User: What stands out on this target is a glutamate near the end of a helix, just before a loop. The target is a DUF6471 domain-containing protein from Alphaproteobacteria, and the binder is a nanobody.
Target sequence: MAIVSDMVTIVTMEDAMSDLSKWEGQAKALLKSELKRRGVTYGQLVEKLETVGVSESEPNVRNKLSRGKFTAAFMMACLEAIDARELRL
Starting binder sequence: QVQLQESGGGSVQAGGSLKLSCAASGRTFSKYIIGWFRQAPGQDREFVATITKSGRTHYADSVKGRFTISRDNAKNTGYLQMNSLKPEDTAVYYCAAAKGGFLFDEDSYDYWGQGTQVTVSS

Predicted structure:
Amino acid sequence: MAIVSDMVTIVTMEDAMSDLSKWEGQAKALLKSELKRRGVTYGQLVEKLETVGVSESEPNVRNKLSRGKFTAAFMMACLEAIDARELRL
Amino acid sequence: QVQLQESGGGSVQAGGSLKLSCAASGRTFSKYIIGWFRQAPGQDREFVATITKSGRTHYADSVKGRFTISRDNAKNTGYLQMNSLKPEDTAVYYCAAAKGGFLFDEDSYDYWGQGTQVTVSS
Repeated sequence: MAIVSDMVTIVTMEDAMSDLSKWEGQAKALLKSELKRRGVTYGQLVEKLETVGVSESEPNVRNKLSRGKFTAAFMMACLEAIDARELRL
Repeated sequence: QVQLQESGGGSVQAGGSLKLSCAASGRTFSKYIIGWFRQAPGQDREFVATITKSGRTHYADSVKGRFTISRDNAKNTGYLQMNSLKPEDTAVYYCAAAKGGFLFDEDSYDYWGQGTQVTVSS
């Protein structure tokens, strides 16, 4: 004779933050893949961003692309600066 | 920190020229982007020109080819040479300084001068 008890499932705030990080991971992967495909370094990206009226330092660009927490406006500026015309999600 | 003071404003006839100066106080002028904005009566303040720390320049379409922004880091001074002036250029002109960001957006500029009046008569 055996007794089986149900396990209580607990949802934590860490699970909710993990879901957000999926989208941040997708955003950075999209931008990084466009840079890689064009052979654009972060230093070159900084120079190209100045041509479209955006001033950033290379450390700040590196940090933004590492975290994937950049704004949509920053992403659009990067894509224009590298002449990216199309994204596939 | 940086403090900015514009000079060189005044009245001219259409087709004339003026050169505005933006004198900066502080040791680190070379670390700032310098921008010029203008505000005509009853209108929002609008972007005119910007020069980056490396000397790259950008202009509003309405002034491109007529205005030239420059800087002299040794003198802690920015300049706006305004040629072929039109009555539509009549405004208060502001110098501004930014550390970085979207350089056509006035919200990127942390430090502002008091403004200098430019009046262009037809």
Counting straight along each chain, that glutamate is Glu50. What does the starting binder do around it?

Reply: In CDR2, the binder's Ser54 hydrogen-bonds to Glu50, Thr52 and Arg56 pack on it, and His58 bonds to its backbone. In CDR3, Gly101 and Leu103 pair backbone to backbone with the target's Ser55 and Gly53, while Phe102 packs on the target's Val54 and Ala73. Structures and outcomes here are computed, not measured: each verdict on binding is a prediction that rests on scoring a modelled interface.

User: Trial 1 makes two swaps, His58 to Thr in CDR2 and Gly101 to Trp in CDR3. How does it fare?

Reply: It ranks far worse, so the starting design stays the running best. His58 had bonded to Glu50's backbone and packed on the target's Thr51 and Gly53, and Gly101 had paired with Ser55. The model gives no dependable placement for either replacement. Trp is much bulkier than Gly and may crowd the loop, but the two swaps can't be told apart.

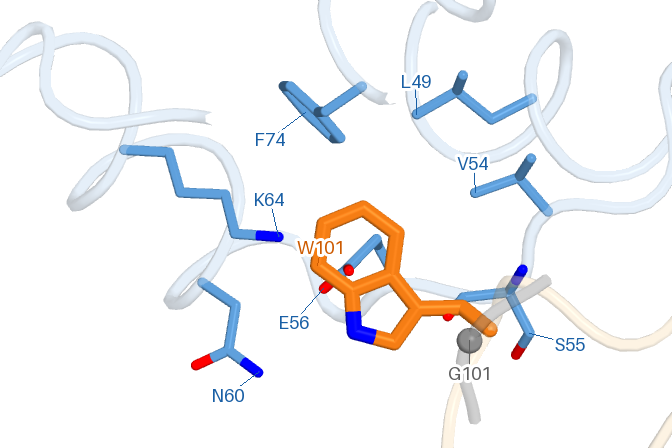
Gly101 to Trp, with the old side chain gray, the new one orange and target residues blue, including Ser55, Glu56 and Asn60; the variant is laid onto the earlier design's pose. Throughout, dashed lines are the polar contacts of just the one model drawn; some don't hold up in repeat predictions, and the text doesn't count them.

User: Trial 2 goes back to the start and changes only Leu103 to Phe, in CDR3. What happens?

Reply: Predicted affinity is far lower, and the running best is unchanged. Leu103 had packed on Gly53 and Ser55 besides its backbone pairing with Gly53; Phe103 has no reliable pose. Both side chains are greasy, so the larger ring may simply fit poorly.

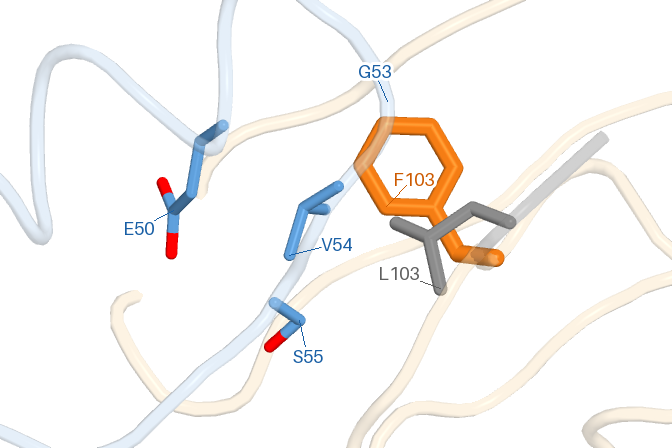
Leu103 to Phe, beside the target's Glu50, Gly53, Val54 and Ser55.

User: Trial 3 swaps Ser54 to Lys in CDR2, facing the acidic helix. Does the charge matter?

Reply: The ranking hardly moves, so Ser54 stays in the running best. Ser54's hydrogen bond to Glu50 gives way to a salt bridge between Lys54 and the target's Glu47. Trading one acidic partner for another may be why the result is so even.

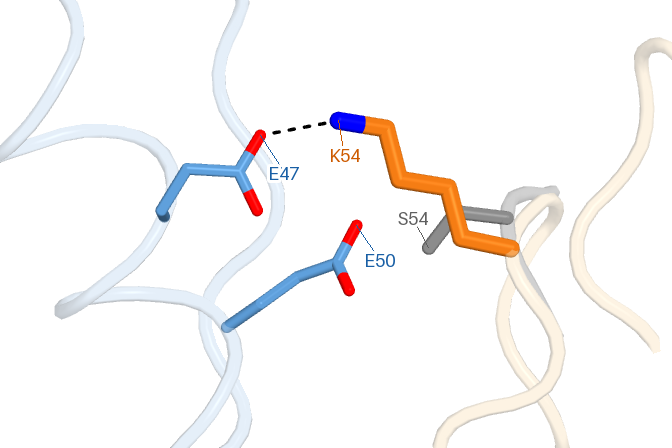
Ser54 to Lys, facing the target's Glu47 and Glu50.

User: Trial 4 pairs Arg56 to Tyr in CDR2 with Phe102 to Ile in CDR3. And the result?

Reply: This one ranks worse, and neither swap is kept. Arg56 had packed on Glu50 and Thr51, and Phe102 on Val54 and Ala73; the new contacts can't be read with confidence. Ile lacks Phe's flat aromatic ring, a possible cause, though this trial can't say which swap does the harm.

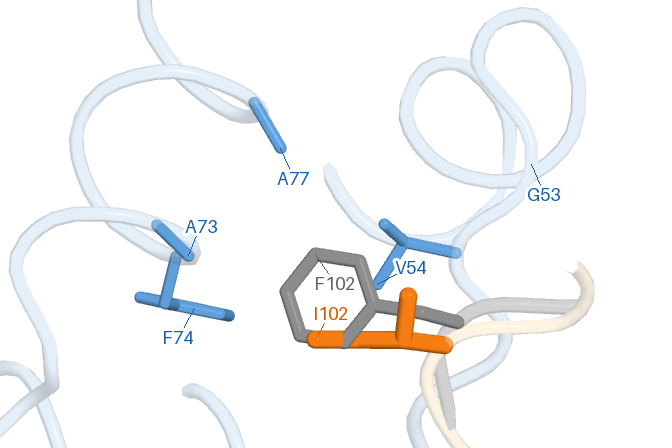
Phe102 to Ile, near the target's Val54, Ala73, Phe74 and Ala77.

User: Trial 5 keeps Arg56 and combines Phe102 to Ile with Leu103 to Gln, neighbors in CDR3. How does that rank?

Reply: Far worse, so both original residues stay. Phe102's packing on Val54 and Ala73 and Leu103's on Gly53 and Ser55 are both put at risk, and neither new side chain is placed reliably. Gln is polar where Leu was greasy, which may add to the loss, but the shares can't be divided.

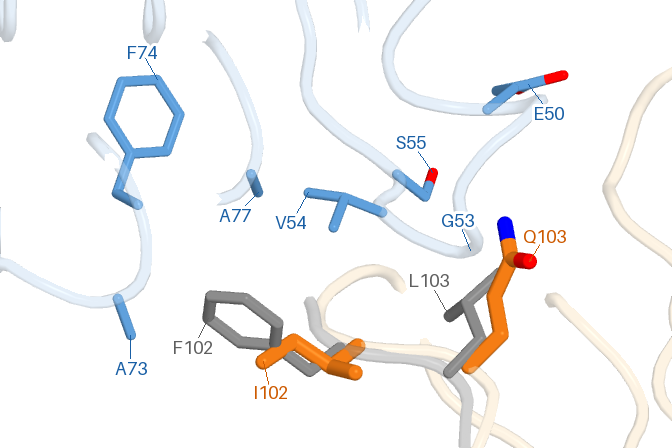
Phe102 to Ile and Leu103 to Gln near the target's Gly53, Val54, Ser55 and Ala73, laid onto the earlier design's pose.

User: Trial 6 swaps Ile33 to Thr in CDR1 and His58 to Tyr in CDR2. What do the predictions say?

Reply: The pair is predicted to bind much more weakly, and the running best stands. Ile33 only grazed the target's Ser55, whereas His58 held Glu50's backbone and packed on Thr51 and Gly53. The larger Tyr may not suit His58's place, but its pose is uncertain and the trial doesn't isolate it.

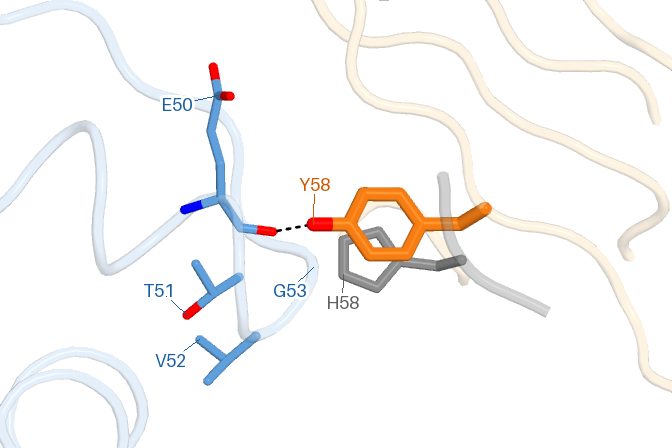
His58 to Tyr, by the target's Glu50, Thr51, Val52 and Gly53.

User: Trial 7 changes two more CDR3 residues, Phe104 to Arg and Glu106 to Ser. Any effect?

Reply: Almost none; it ranks level with the running best, which doesn't change. Phe104 had packed on Gly53, and Arg104 makes no steady contact. Position 106 touches nothing lasting before or after. Ile33 now packs on Ser55, which may offset the lost contact.

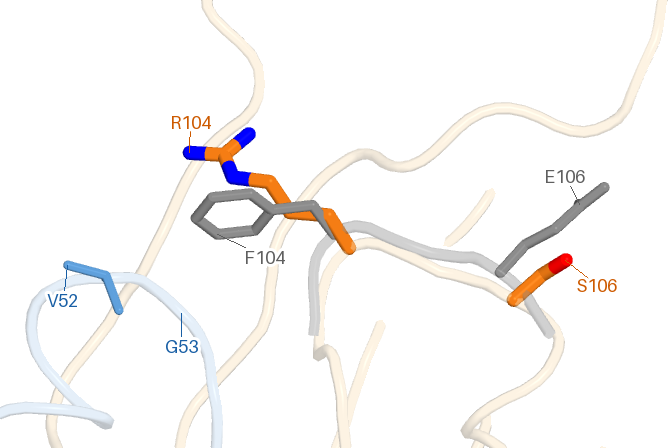
Phe104 to Arg and Glu106 to Ser, with the target's Val52 and Gly53.

User: Trial 8 tries Gly101 to Ala with Phe102 to Ser, both in CDR3. Where does it land?

Reply: It ranks far worse, and neither swap is carried forward. Gly101 had paired with Ser55 through its backbone, and Phe102 had packed on Val54 and Ala73. Ser is small and polar, so it probably can't replace Phe's greasy contact. With no dependable pose, Ala101's part stays unknown.

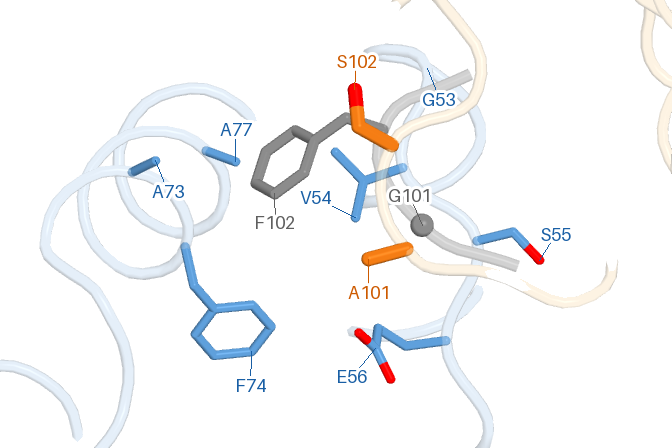
Gly101 to Ala and Phe102 to Ser near the target's Val54, Ser55 and Ala73, laid onto the earlier design's pose.

User: Trial 9 swaps Ile33 to Val in CDR1 and Phe102 to Leu in CDR3. Both stay greasy; does that help?

Reply: No, predicted affinity is much lower, and the running best holds. Ile33 had little contact to lose, while Phe102 packed on Val54 and Ala73. Leu is greasy but not aromatic, so the ring itself may matter, though the swaps came together and neither is placed confidently.

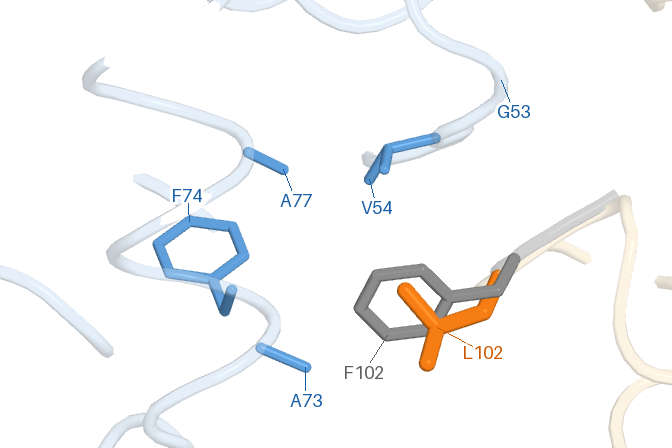
Phe102 to Leu, near the target's Val54, Ala73, Phe74 and Ala77.

User: Trial 10 joins His58 to Tyr in CDR2 with Phe102 to Pro in CDR3. The verdict?

Reply: Far worse again, leaving the starting design as the running best. His58's bond to Glu50's backbone and Phe102's packing on Val54 and Ala73 are both in doubt. Pro is smaller than Phe and has no aromatic ring, a likely handicap, but Tyr58 could be contributing too.

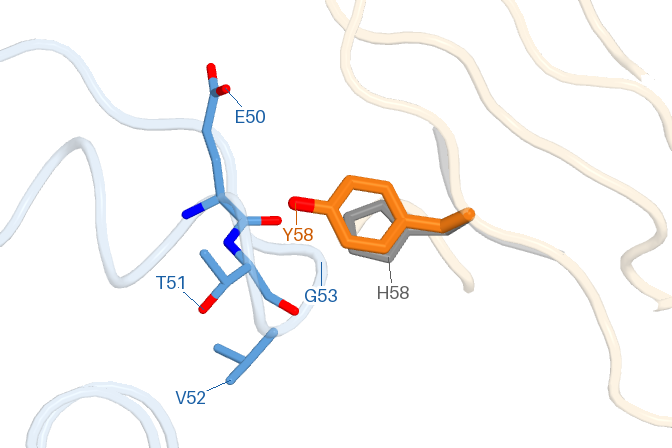
His58 to Tyr, by the target's Glu50, Thr51, Val52 and Gly53, laid onto the earlier design's pose.

User: Trial 11 swaps Ile33 to Ala in CDR1 and Arg56 to Tyr in CDR2. How does this pair do?

Reply: It ranks better, and both swaps enter the running best. Ala33 makes no steady contact, replacing an Ile that offered little. Tyr56 packs on Glu47, Glu50 and Thr51 and hydrogen-bonds to Glu47, where Arg56 had only packed on Glu50 and Thr51. Ser54's backbone also bonds to Glu50, and His58 now bonds to Gly53's backbone. Tyr's ring and hydroxyl plausibly help, but Ala33's share is unresolved.

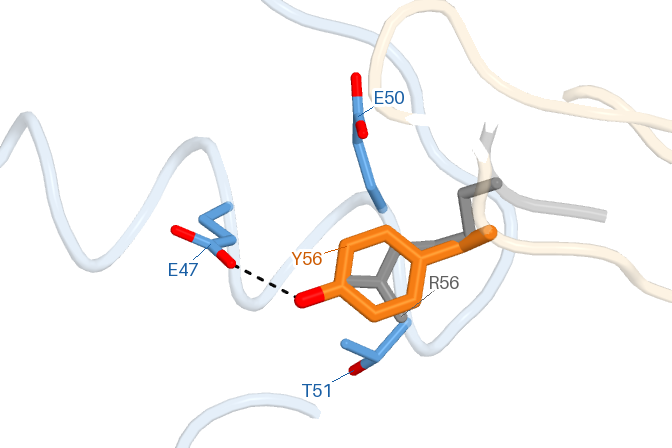
Arg56 to Tyr, with the target's Glu47, Glu50 and Thr51.

User: Trial 12 builds on that design with Ser54 to Trp in CDR2 and Leu103 to Ile in CDR3. What follows?

Reply: Predicted binding is far weaker, so neither is kept. Ser54 had bonded to Glu50 through both backbone and side chain, and Leu103 had paired with Gly53 and packed on Gly53 and Ser55. Trp is bulky and carries no charge to offer the acidic helix, a possible drawback; Ile103 may be at fault as well.

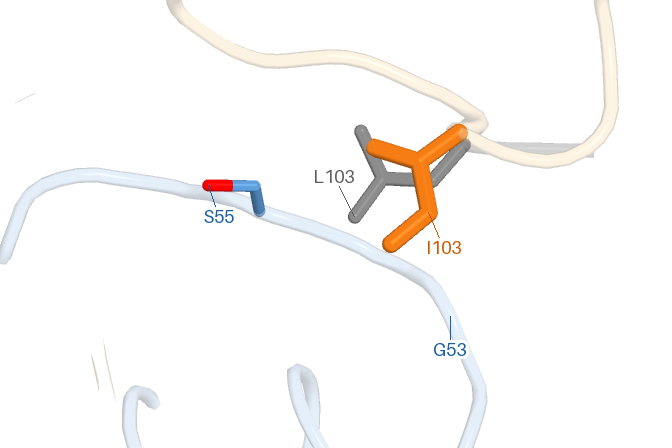
Leu103 to Ile, with the target's Gly53 and Ser55.

User: Trial 13 swaps Thr52 to Ala in CDR2 and Leu103 to Arg in CDR3. And this one?

Reply: It ranks far worse, and the running best stays put. Thr52 had packed on Glu50 and hydrogen-bonded to it, and Ala's side chain can't make such a bond. Leu103's greasy packing is also replaced by a long charged chain. Either could explain the drop.

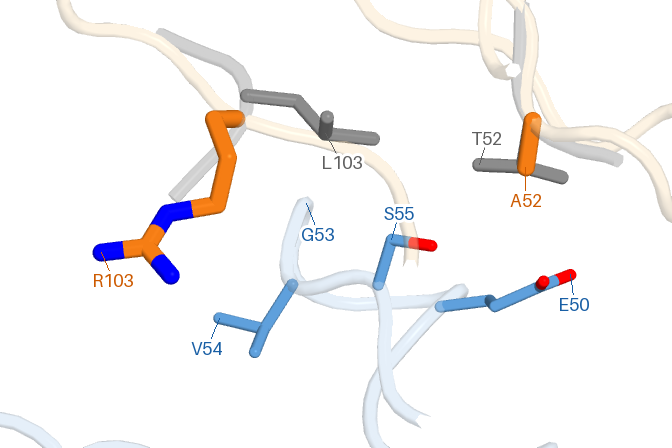
Thr52 to Ala and Leu103 to Arg near the target's Glu50, Gly53, Val54 and Ser55, laid onto the earlier design's pose.

User: Trial 14 is a single swap, Lys99 to Ser, early in CDR3. Does it register?

Reply: Hardly; the ranking is about the same, and Lys99 remains. Either residue merely brushes Ser55, so little seems to be at stake. Phe104 loses its packing on Gly53, with no clear cost.

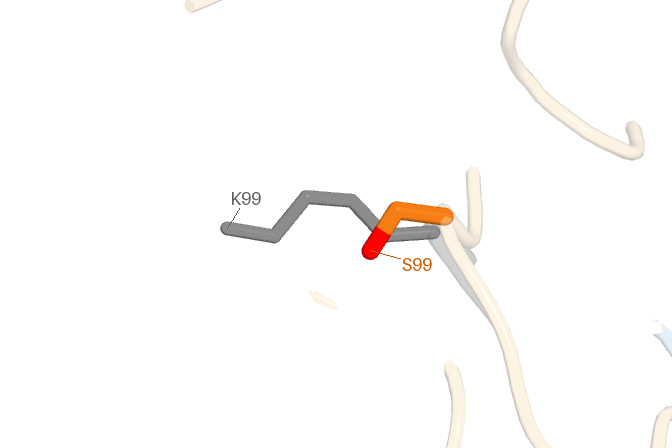
Lys99 to Ser, with no target residue close enough to be drawn.

User: Trial 15 combines Ser54 to Arg in CDR2 with Ala98 to Val at the base of CDR3. What changes?

Reply: The design is predicted to bind more tightly, and both swaps join the running best. Arg54 packs on Glu47 and Glu50 and forms a salt bridge with Glu50, while its backbone keeps the bond to Glu50 that Ser54 had. Positive charge suits this acidic patch. Val98 touches nothing steadily, but Lys99's backbone gains a bond to Ser55, so Val98 can't be ruled out as a contributor.

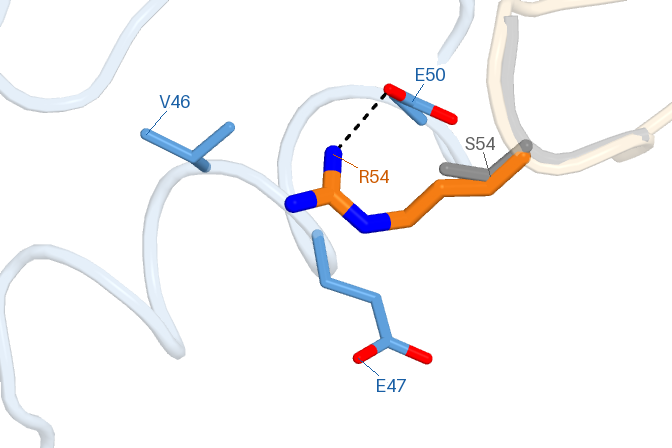
Ser54 to Arg, facing the target's Val46, Glu47 and Glu50.

User: Trial 16 swaps only Gly100 to Ser, in CDR3. How does it compare?

Reply: It ranks better, and Ser100 is carried forward. Gly100 had only skimmed Ser55; Ser100 hydrogen-bonds to the target's Glu56 and Asn60 and packs on Glu56. A small polar side chain appears to suit these polar neighbors, and here the swap stands alone.

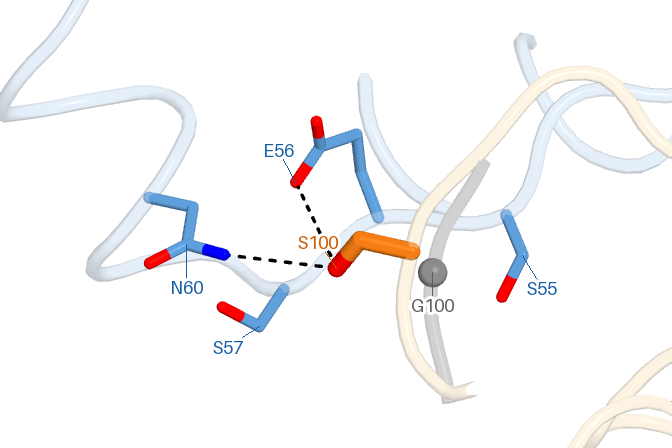
Gly100 to Ser, with the target's Ser55, Glu56, Ser57 and Asn60.

User: So which design is best overall?

Reply: The one from trial 16, which ranks far better than the start. It carries Ile33 to Ala, Ser54 to Arg, Arg56 to Tyr, Ala98 to Val and Gly100 to Ser.
Final binder sequence: QVQLQESGGGSVQAGGSLKLSCAASGRTFSKYAIGWFRQAPGQDREFVATITKRGYTHYADSVKGRFTISRDNAKNTGYLQMNSLKPEDTAVYYCAAVKSGFLFDEDSYDYWGQGTQVTVSS

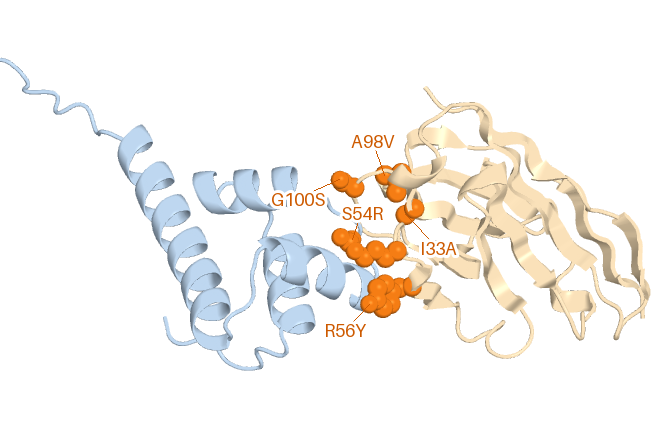
The whole final complex, target pale blue and binder pale orange, with the side chains that differ from the start as orange spheres.

User: What does this target want from a binder?

Reply: The predictions favor a CDR2 that answers the acidic helix. Position 54 does well with a positive charge: Arg came with a gain, though alongside Val98, while Lys alone made no difference. Position 56 favors Tyr, which reaches Glu47 and Glu50, though it ranked worse beside Ile102. Keep Thr52 and His58; every trial that changed them fell far behind, always with a second swap involved.

In CDR3, keep Leu103. Phe alone was costly there, and Gln, Ile and Arg each appeared in poor pairs. Keep Phe102 too, as an aromatic side chain against Val54 and Ala73: Ile, Ser, Leu and Pro all sat in losing pairs, though none was tested alone. Leave Gly101 small and unchanged, since Trp and Ala both came with large losses, again in company. At position 100, a small polar Ser is the clearest single gain, meeting Glu56 and Asn60.

Positions 99 and 104 look more forgiving, and Ile33 can become Ala, at least beside Tyr56. Above all, avoid disturbing the 101 to 103 stretch that lies along the target's Gly53 to Ser55 loop.